The starting design was a 70-residue helical minibinder against an XRE family transcriptional regulator from Bacillus.

Target sequence: MKNTSTESTAKKAKTAKKKPQKKPQPHAEFMEISQYLRKVRESKGLTLVDASEKIGIGFVFLSEIERALKAPSTIAIQGIARTYGINECEIALAYRKVPISVLDALTEHKEVLNIIYDVTNNEKITQGIREKFYGDVFEIYSNIVISK

Starting binder: NLLSLMSPEMAAYFRDFIAERQRERYPDDGGFDPGDFTEDVFFDLLDDMSDEEVERLFREAMEEYRRRNQ

The binder sat over target Phe59 and Val60, covering them with Ile18, Gln22, Phe32, Phe37, Leu45, Met49 and Leu57. Salt bridges ringed this hydrophobic patch: binder Arg25 paired with target Glu53, while binder Asp36, Asp44 and Asp48 met a basic flank formed by target Lys70, Arg67 and Arg38. All structures and binding outcomes described here came from computation, and none was measured.

## Variant 1: L5I

Binder Leu5, in a loop near the N-terminus, had no stable contact with the target. With L5I introduced, predicted affinity held steady. Isoleucine also stayed clear of the target, and the loss of a contact between binder Val41 and target Glu64 carried no evident cost. The starting design remained the parent.

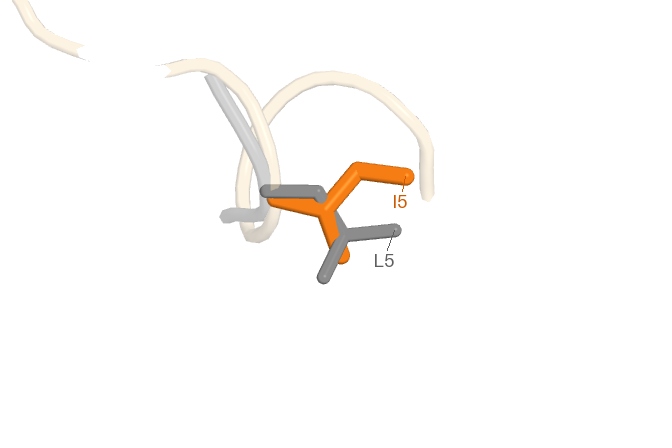
L5I, with the old side chain in gray and the new in orange; target residues, blue in other close-ups, are too distant to appear. Dashes in these pictures mark polar contacts in a single prediction; some don't hold up in repeat predictions, and the text doesn't count them.

## Variant 2: L45G/D48Y

In the binder's second helix, Leu45 lay against target Phe59 and Val60, while Asp48 formed salt bridges with target Arg38 and Arg67 and a hydrogen bond with Ser63. In the L45G/D48Y variant, modelled recognition of the target was far poorer than in the parent. No reliable placement emerged. Lost hydrophobic bulk, a helix loosened by glycine and the missing charge could each have contributed.

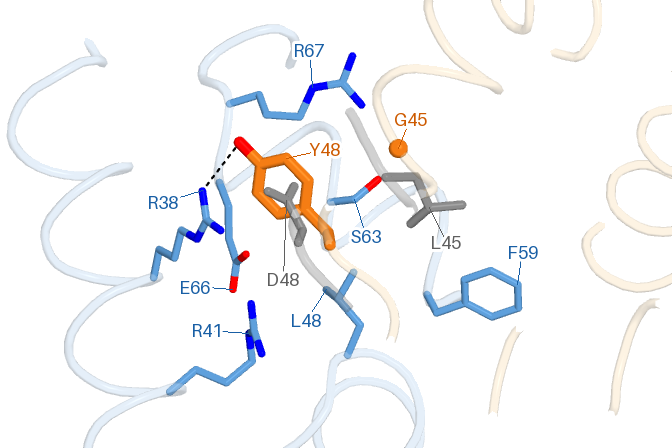
L45G/D48Y among target residues including Arg38, Phe59, Ser63 and Arg67.

## Variant 3: D33F

Binder Asp33, a loop residue, only grazed target Lys70. Under D33F, predicted binding was essentially unaffected. The phenylalanine found no lasting partner, which suggested that the acid had contributed little and that no hydrophobic site lay within easy reach.

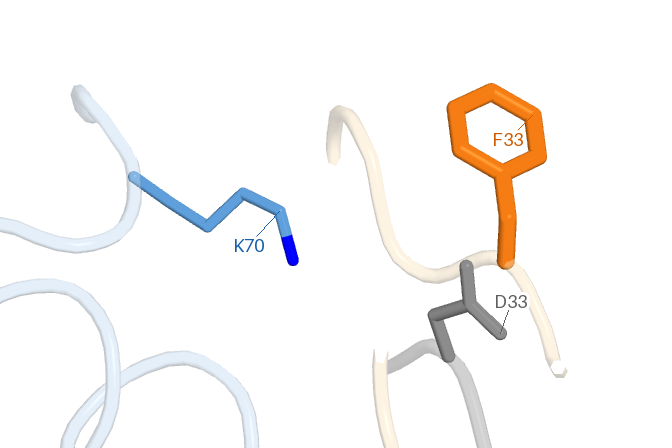
D33F shown with target Lys70.

## Variant 4: D33S

The same binder aspartate, at the fringe of target Lys70, was next replaced with a small, neutral side chain. D33S left computed binding flat against the parent. Serine kept the faint contact, again implying that a charge was unnecessary here.

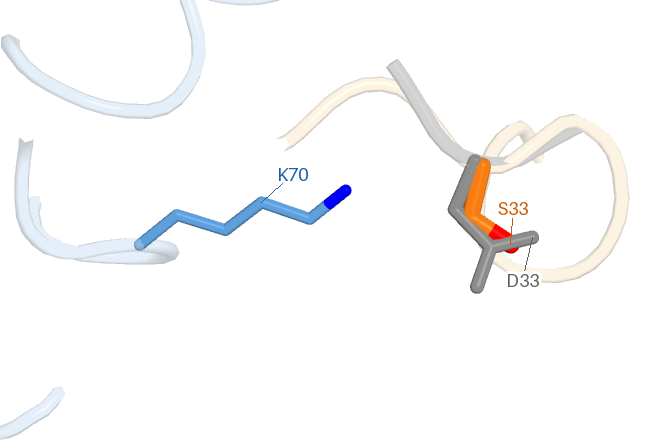
D33S beside target Lys70.

## Variant 5: L5I/G30W

Binder Leu5 lay off the interface, and loop residue Gly30 brushed target Ile57, Gly58 and Phe61. Compared with the parent, L5I/G30W was judged equivalent in predicted binding. Ile5 remained unengaged, while Trp30 made a backbone-to-backbone hydrogen bond with target Phe61, which binder Asp29 now touched as well. Binder Glu53 came near the like-charged target Asp50, possibly offsetting those gains. Neither replacement was kept.

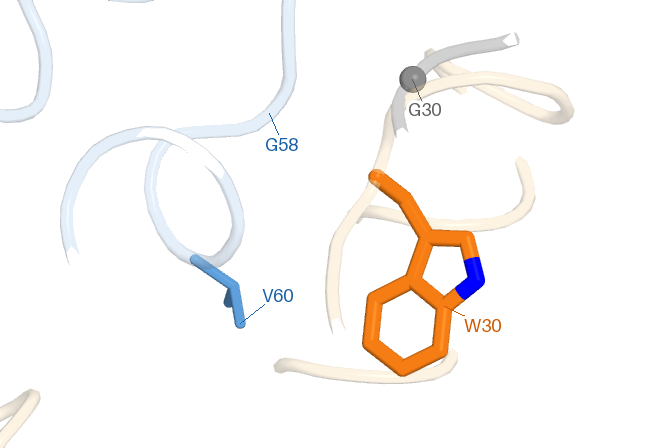
G30W with target Gly58 and Val60.

## Variant 6: G30E/L57R

Binder Gly30 skimmed target Ile57, Gly58 and Phe61, and binder Leu57, in the third helix, rested on target Phe59. G30E/L57R was predicted to weaken affinity sharply, and the binder could not be placed with confidence. A charged arginine would plausibly fit badly in the hydrophobic cover over target Phe59, although the new glutamate may have shared the blame.

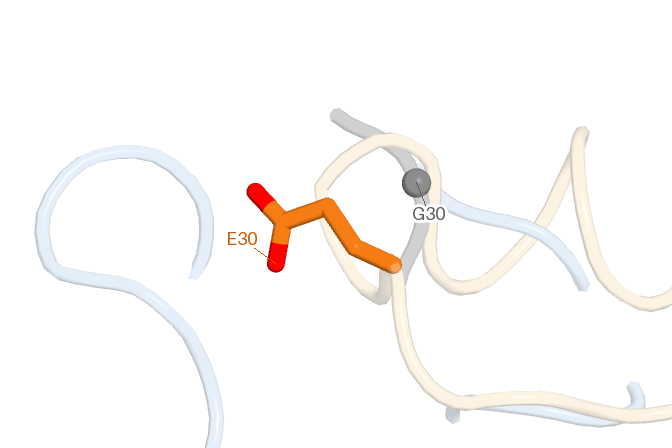
G30E laid onto the parent's pose, with no target residue near enough to draw.

## Variant 7: E39I/D48N

Binder Glu39, in the second helix, had no regular target partner, whereas Asp48 engaged target Arg38, Ser63 and Arg67. With E39I/D48N introduced, computed affinity fell, and the bound arrangement became uncertain. Asparagine resembles aspartate in size but cannot form salt bridges, so the lost charge was a likely cause. An effect of binder Ile39 could not be excluded.

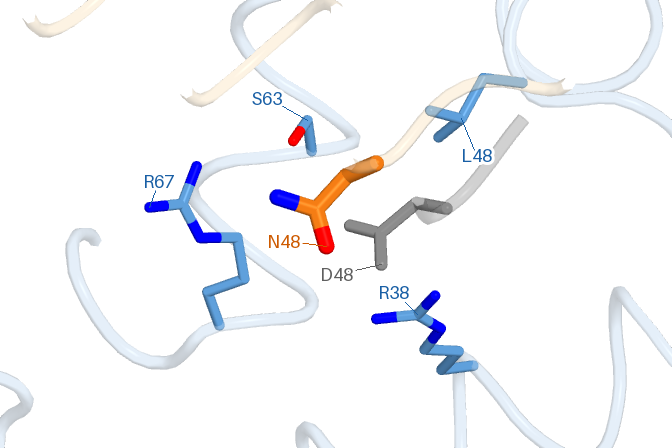
D48N with target Arg38, Leu48, Ser63 and Arg67.

## Variant 8: Y26F/E53D

Binder Tyr26 lay along the target loop of Gly56, Ile57 and Gly58. Binder Glu53, in the third helix, touched target Thr47 and Val49, hydrogen bonding to the former and to the backbone of the latter. In the Y26F/E53D variant, predicted recognition improved over the parent, and this design became the new parent.

Phe26 kept the loop contacts and also reached target Glu53, while the shorter binder Asp53 retained only its contact with target Val49. A less polar ring may have suited the loop better, but the replacements were not separated, and the contacts did not clearly explain a gain that came with lost hydrogen bonds.

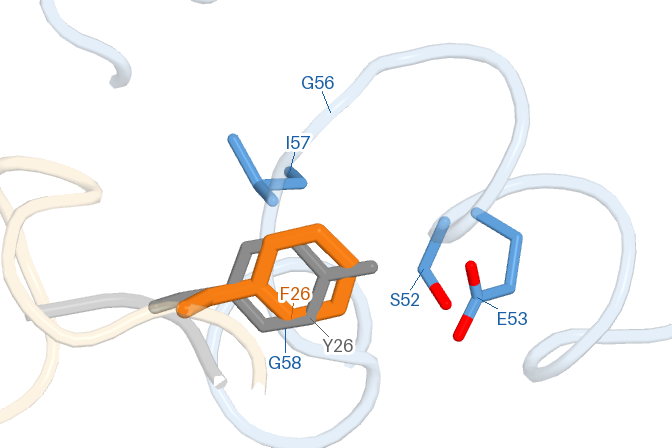
Y26F with target Ser52, Glu53, Gly56, Ile57 and Gly58.

## Variant 9: Q22E/D33S

Binder Gln22, in the first helix, sat against target Gly58 and Val60 and hydrogen bonded to the backbone of Phe59 and Val60. Binder Asp33 still grazed target Lys70. Under Q22E/D33S, modelled binding was better, and both replacements were carried forward.

Glu22 extended the hydrogen bonding to the backbone of target Phe61, Ser33 stayed marginal, and binder Thr38 gained a contact with target Gln21. Since D33S alone had been neutral in an earlier parent, Q22E was the likelier source. Target Phe59 to Phe61 begin a helix, and the free backbone NH groups at such a site are well suited to a carboxylate.

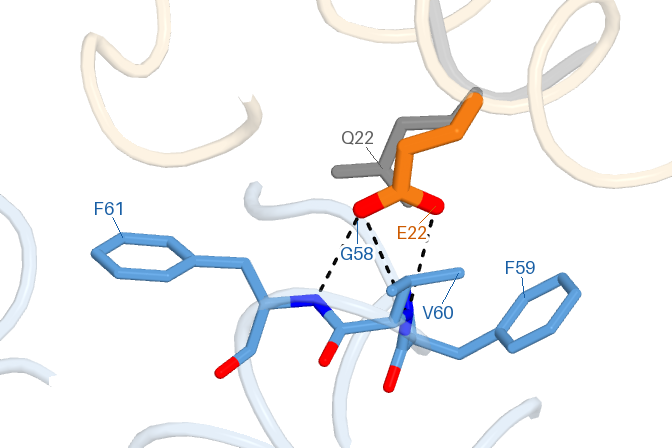
Q22E with target Gly58, Phe59, Val60 and Phe61.

## Variant 10: D16Q

Binder Asp16, in the first helix, made no sustained target contact. D16Q gave predicted binding level with the parent's and was not retained. Glutamine was equally uninvolved, and a new salt bridge between binder Asp44 and target Lys23 brought no apparent benefit.

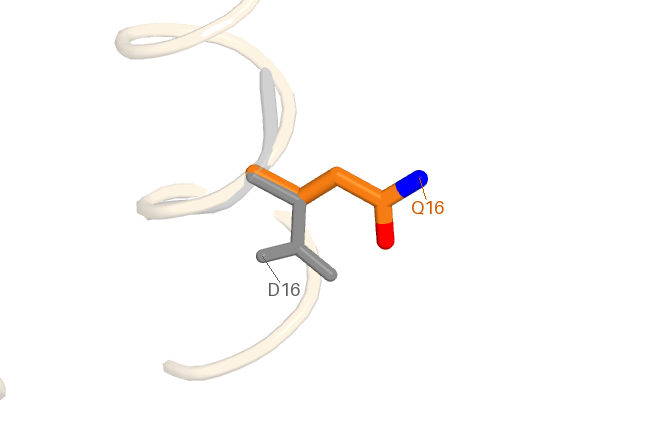
D16Q, with no target residue close enough to show.

## Variant 11: D29F/D48W

Binder loop residue Asp29 touched target Ile57 and hydrogen bonded to the backbone of Gly58. Binder Asp48 engaged target Arg38, Leu48, Ser63 and Arg67. Set against the parent, D29F/D48W was judged far worse in computed binding.

Phe29 met target Ile75 instead. Trp48 lay against target Arg38, Ser63, Glu66 and Arg67 and hydrogen bonded to Glu66, but the salt bridges were gone. Binder Glu22 also lost its bond to target Phe61, and binder Asp36 let go of target Lys70. Aromatic bulk apparently could not make up for the polar interactions, though each replacement's share was unknown.

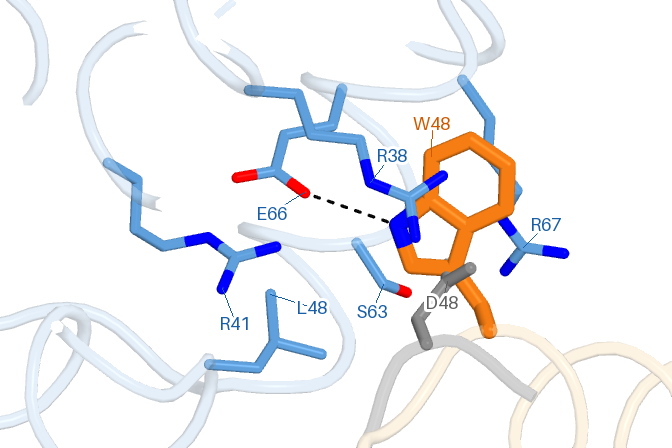
D48W among target residues including Arg38, Ser63, Glu66 and Arg67.

## Variant 12: L5E

Binder Leu5, still without a steady target partner, was replaced with an acid. L5E improved predicted affinity and passed into the parent. Glu5 made no stable contact either, so the contacts did not explain the result. As isoleucine had been neutral here, a more polar surface or long-range attraction to the lysine-rich target was a possible reason.

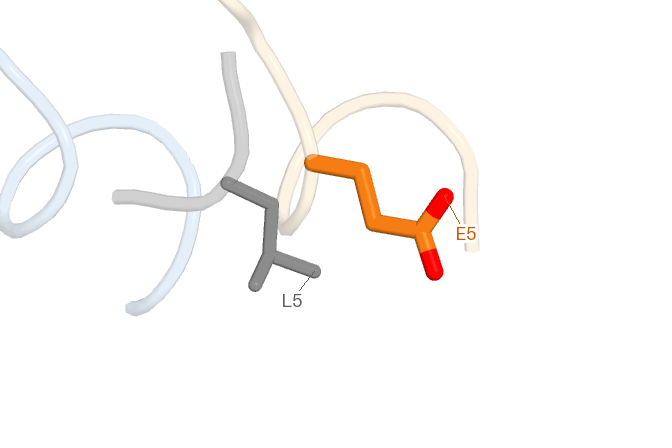
L5E, with no target residue within drawing distance.

## Variant 13: L3S

Binder Leu3 belonged to the same loop and had no persistent contact with the target. With L3S introduced, expected affinity stayed about the same, and the parent was kept. Serine was also unengaged, suggesting that simply removing a leucine from this loop was not enough to help.

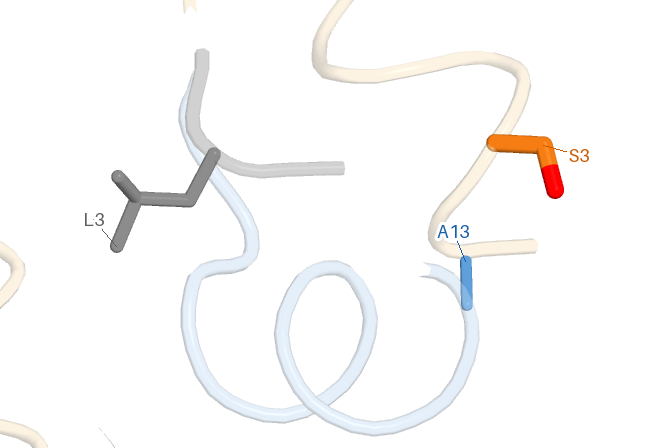
L3S shown with target Ala13.

## Variant 14: V41K/E55S

Binder Val41, in the second helix, lightly touched target Glu64 and Leu69, while binder Glu55, in the third, lay off the interface. In the V41K/E55S variant, predicted recognition was much poorer than in the parent.

Lys41 met target Pro24 without forming a salt bridge to Glu64, and Ser55 brushed target Thr6 and Glu7. Binder Asp48 and Asp53 gained contacts, but binder Glu22 lost target Phe61 and binder Asp36 lost target Lys70, as in variant 11. Both replacements made the binder less negative, which may have been unfavorable against this basic target.

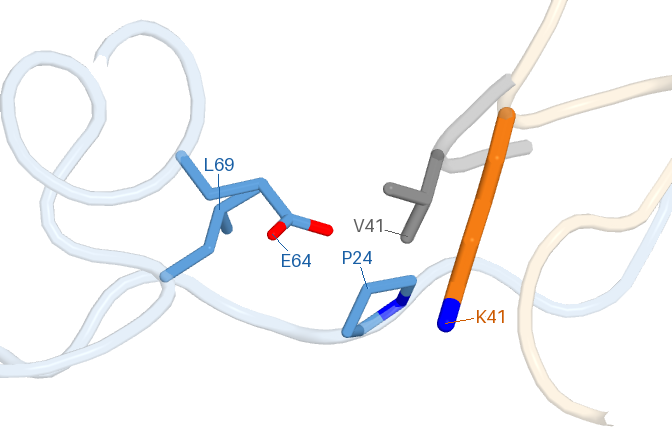
V41K with target Pro24, Glu64 and Leu69.

## Variant 15: L45A/E55K

Binder Leu45 covered target Phe59 and Val60, and binder Glu55 had no consistent partner. When L45A/E55K was weighed against the parent, its modelled binding was far worse, with no dependable bound structure. Alanine, like glycine earlier, probably left the hydrophobic patch underfilled. The charge reversal might also have mattered, since both variants that removed binder Glu55 fared badly.

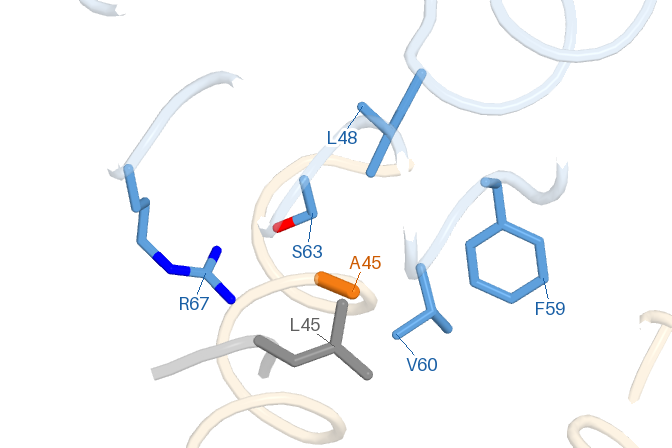
L45A with target Leu48, Phe59, Val60, Ser63 and Arg67.

## Variant 16: R25Y

Binder Arg25, in the first helix, formed a salt bridge with target Glu53. R25Y greatly weakened predicted affinity. Tyrosine settled against target Gly58, the binder shifted, and its Phe26 came away from target Gly56, Ile57 and Gly58. The loss belonged to this replacement alone, suggesting that the salt bridge had held this edge of the interface in register.

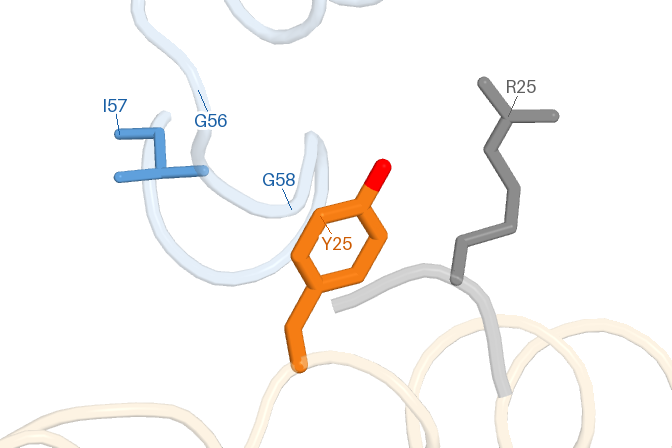
R25Y with target Gly56, Ile57 and Gly58.

## Variant 17: S33T

Binder Ser33 made only glancing contact with target Lys70. Under S33T, computed binding was about unchanged, and serine was retained. Threonine touched the lysine just as lightly, consistent with a peripheral position that had tolerated every side chain tried.

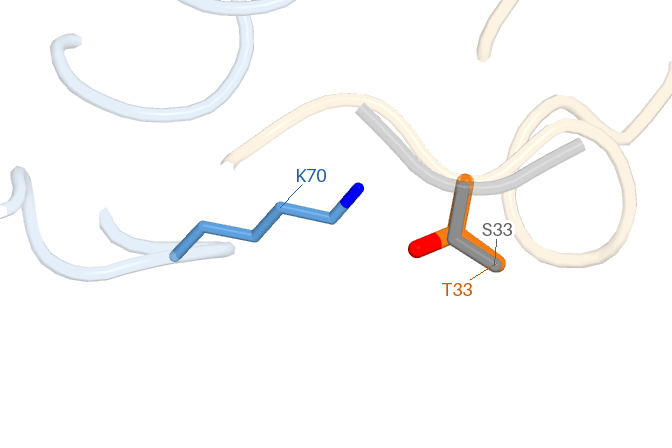
S33T beside target Lys70.

## The final design and what the target favors

The best design was variant 12, which carried L5E/Q22E/Y26F/D33S/E53D relative to the start. It was predicted to bind far better than the starting design, with a confidently modelled interface.

Final binder: NLLSEMSPEMAAYFRDFIAERERERFPDDGGFSPGDFTEDVFFDLLDDMSDEDVERLFREAMEEYRRRNQ

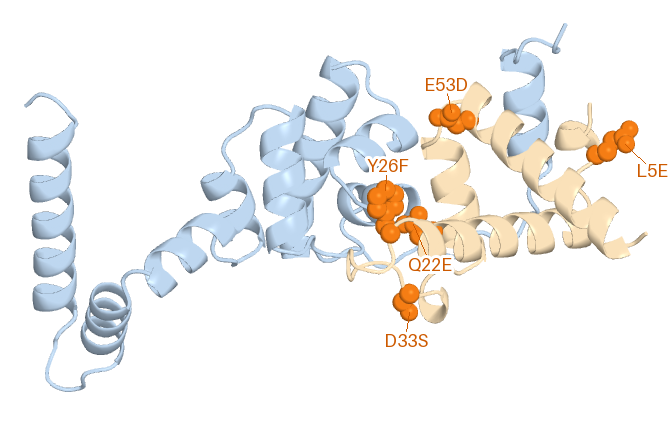
The final complex, with the target in pale blue, the binder in pale orange and the side chains that differ from the start as orange spheres.

The predictions favored a hydrophobic cover over target Phe59 and Val60, supplied by binder Ile18, Phe32, Phe37, Leu45, Met49 and Leu57. Beside it, they favored a carboxylate at binder position 22 to cap the target helix, and arginine at 25 to pair with target Glu53. The best design also laid an aromatic ring at 26 and an aspartate at 29 along the target loop around Gly58. Acids at binder positions 36, 44 and 48 matched the target's Lys70, Arg67 and Arg38, and glutamate at binder position 5 helped without direct contact.

Binder positions 3, 16 and 33 tolerated the replacements tried. The clearest thing to avoid was losing binder Arg25. On the less direct evidence of paired replacements, the predictions also disfavored shrinking binder Leu45, putting a positive charge at 41 or 57, and giving up the acid at 55 or, above all, at 48.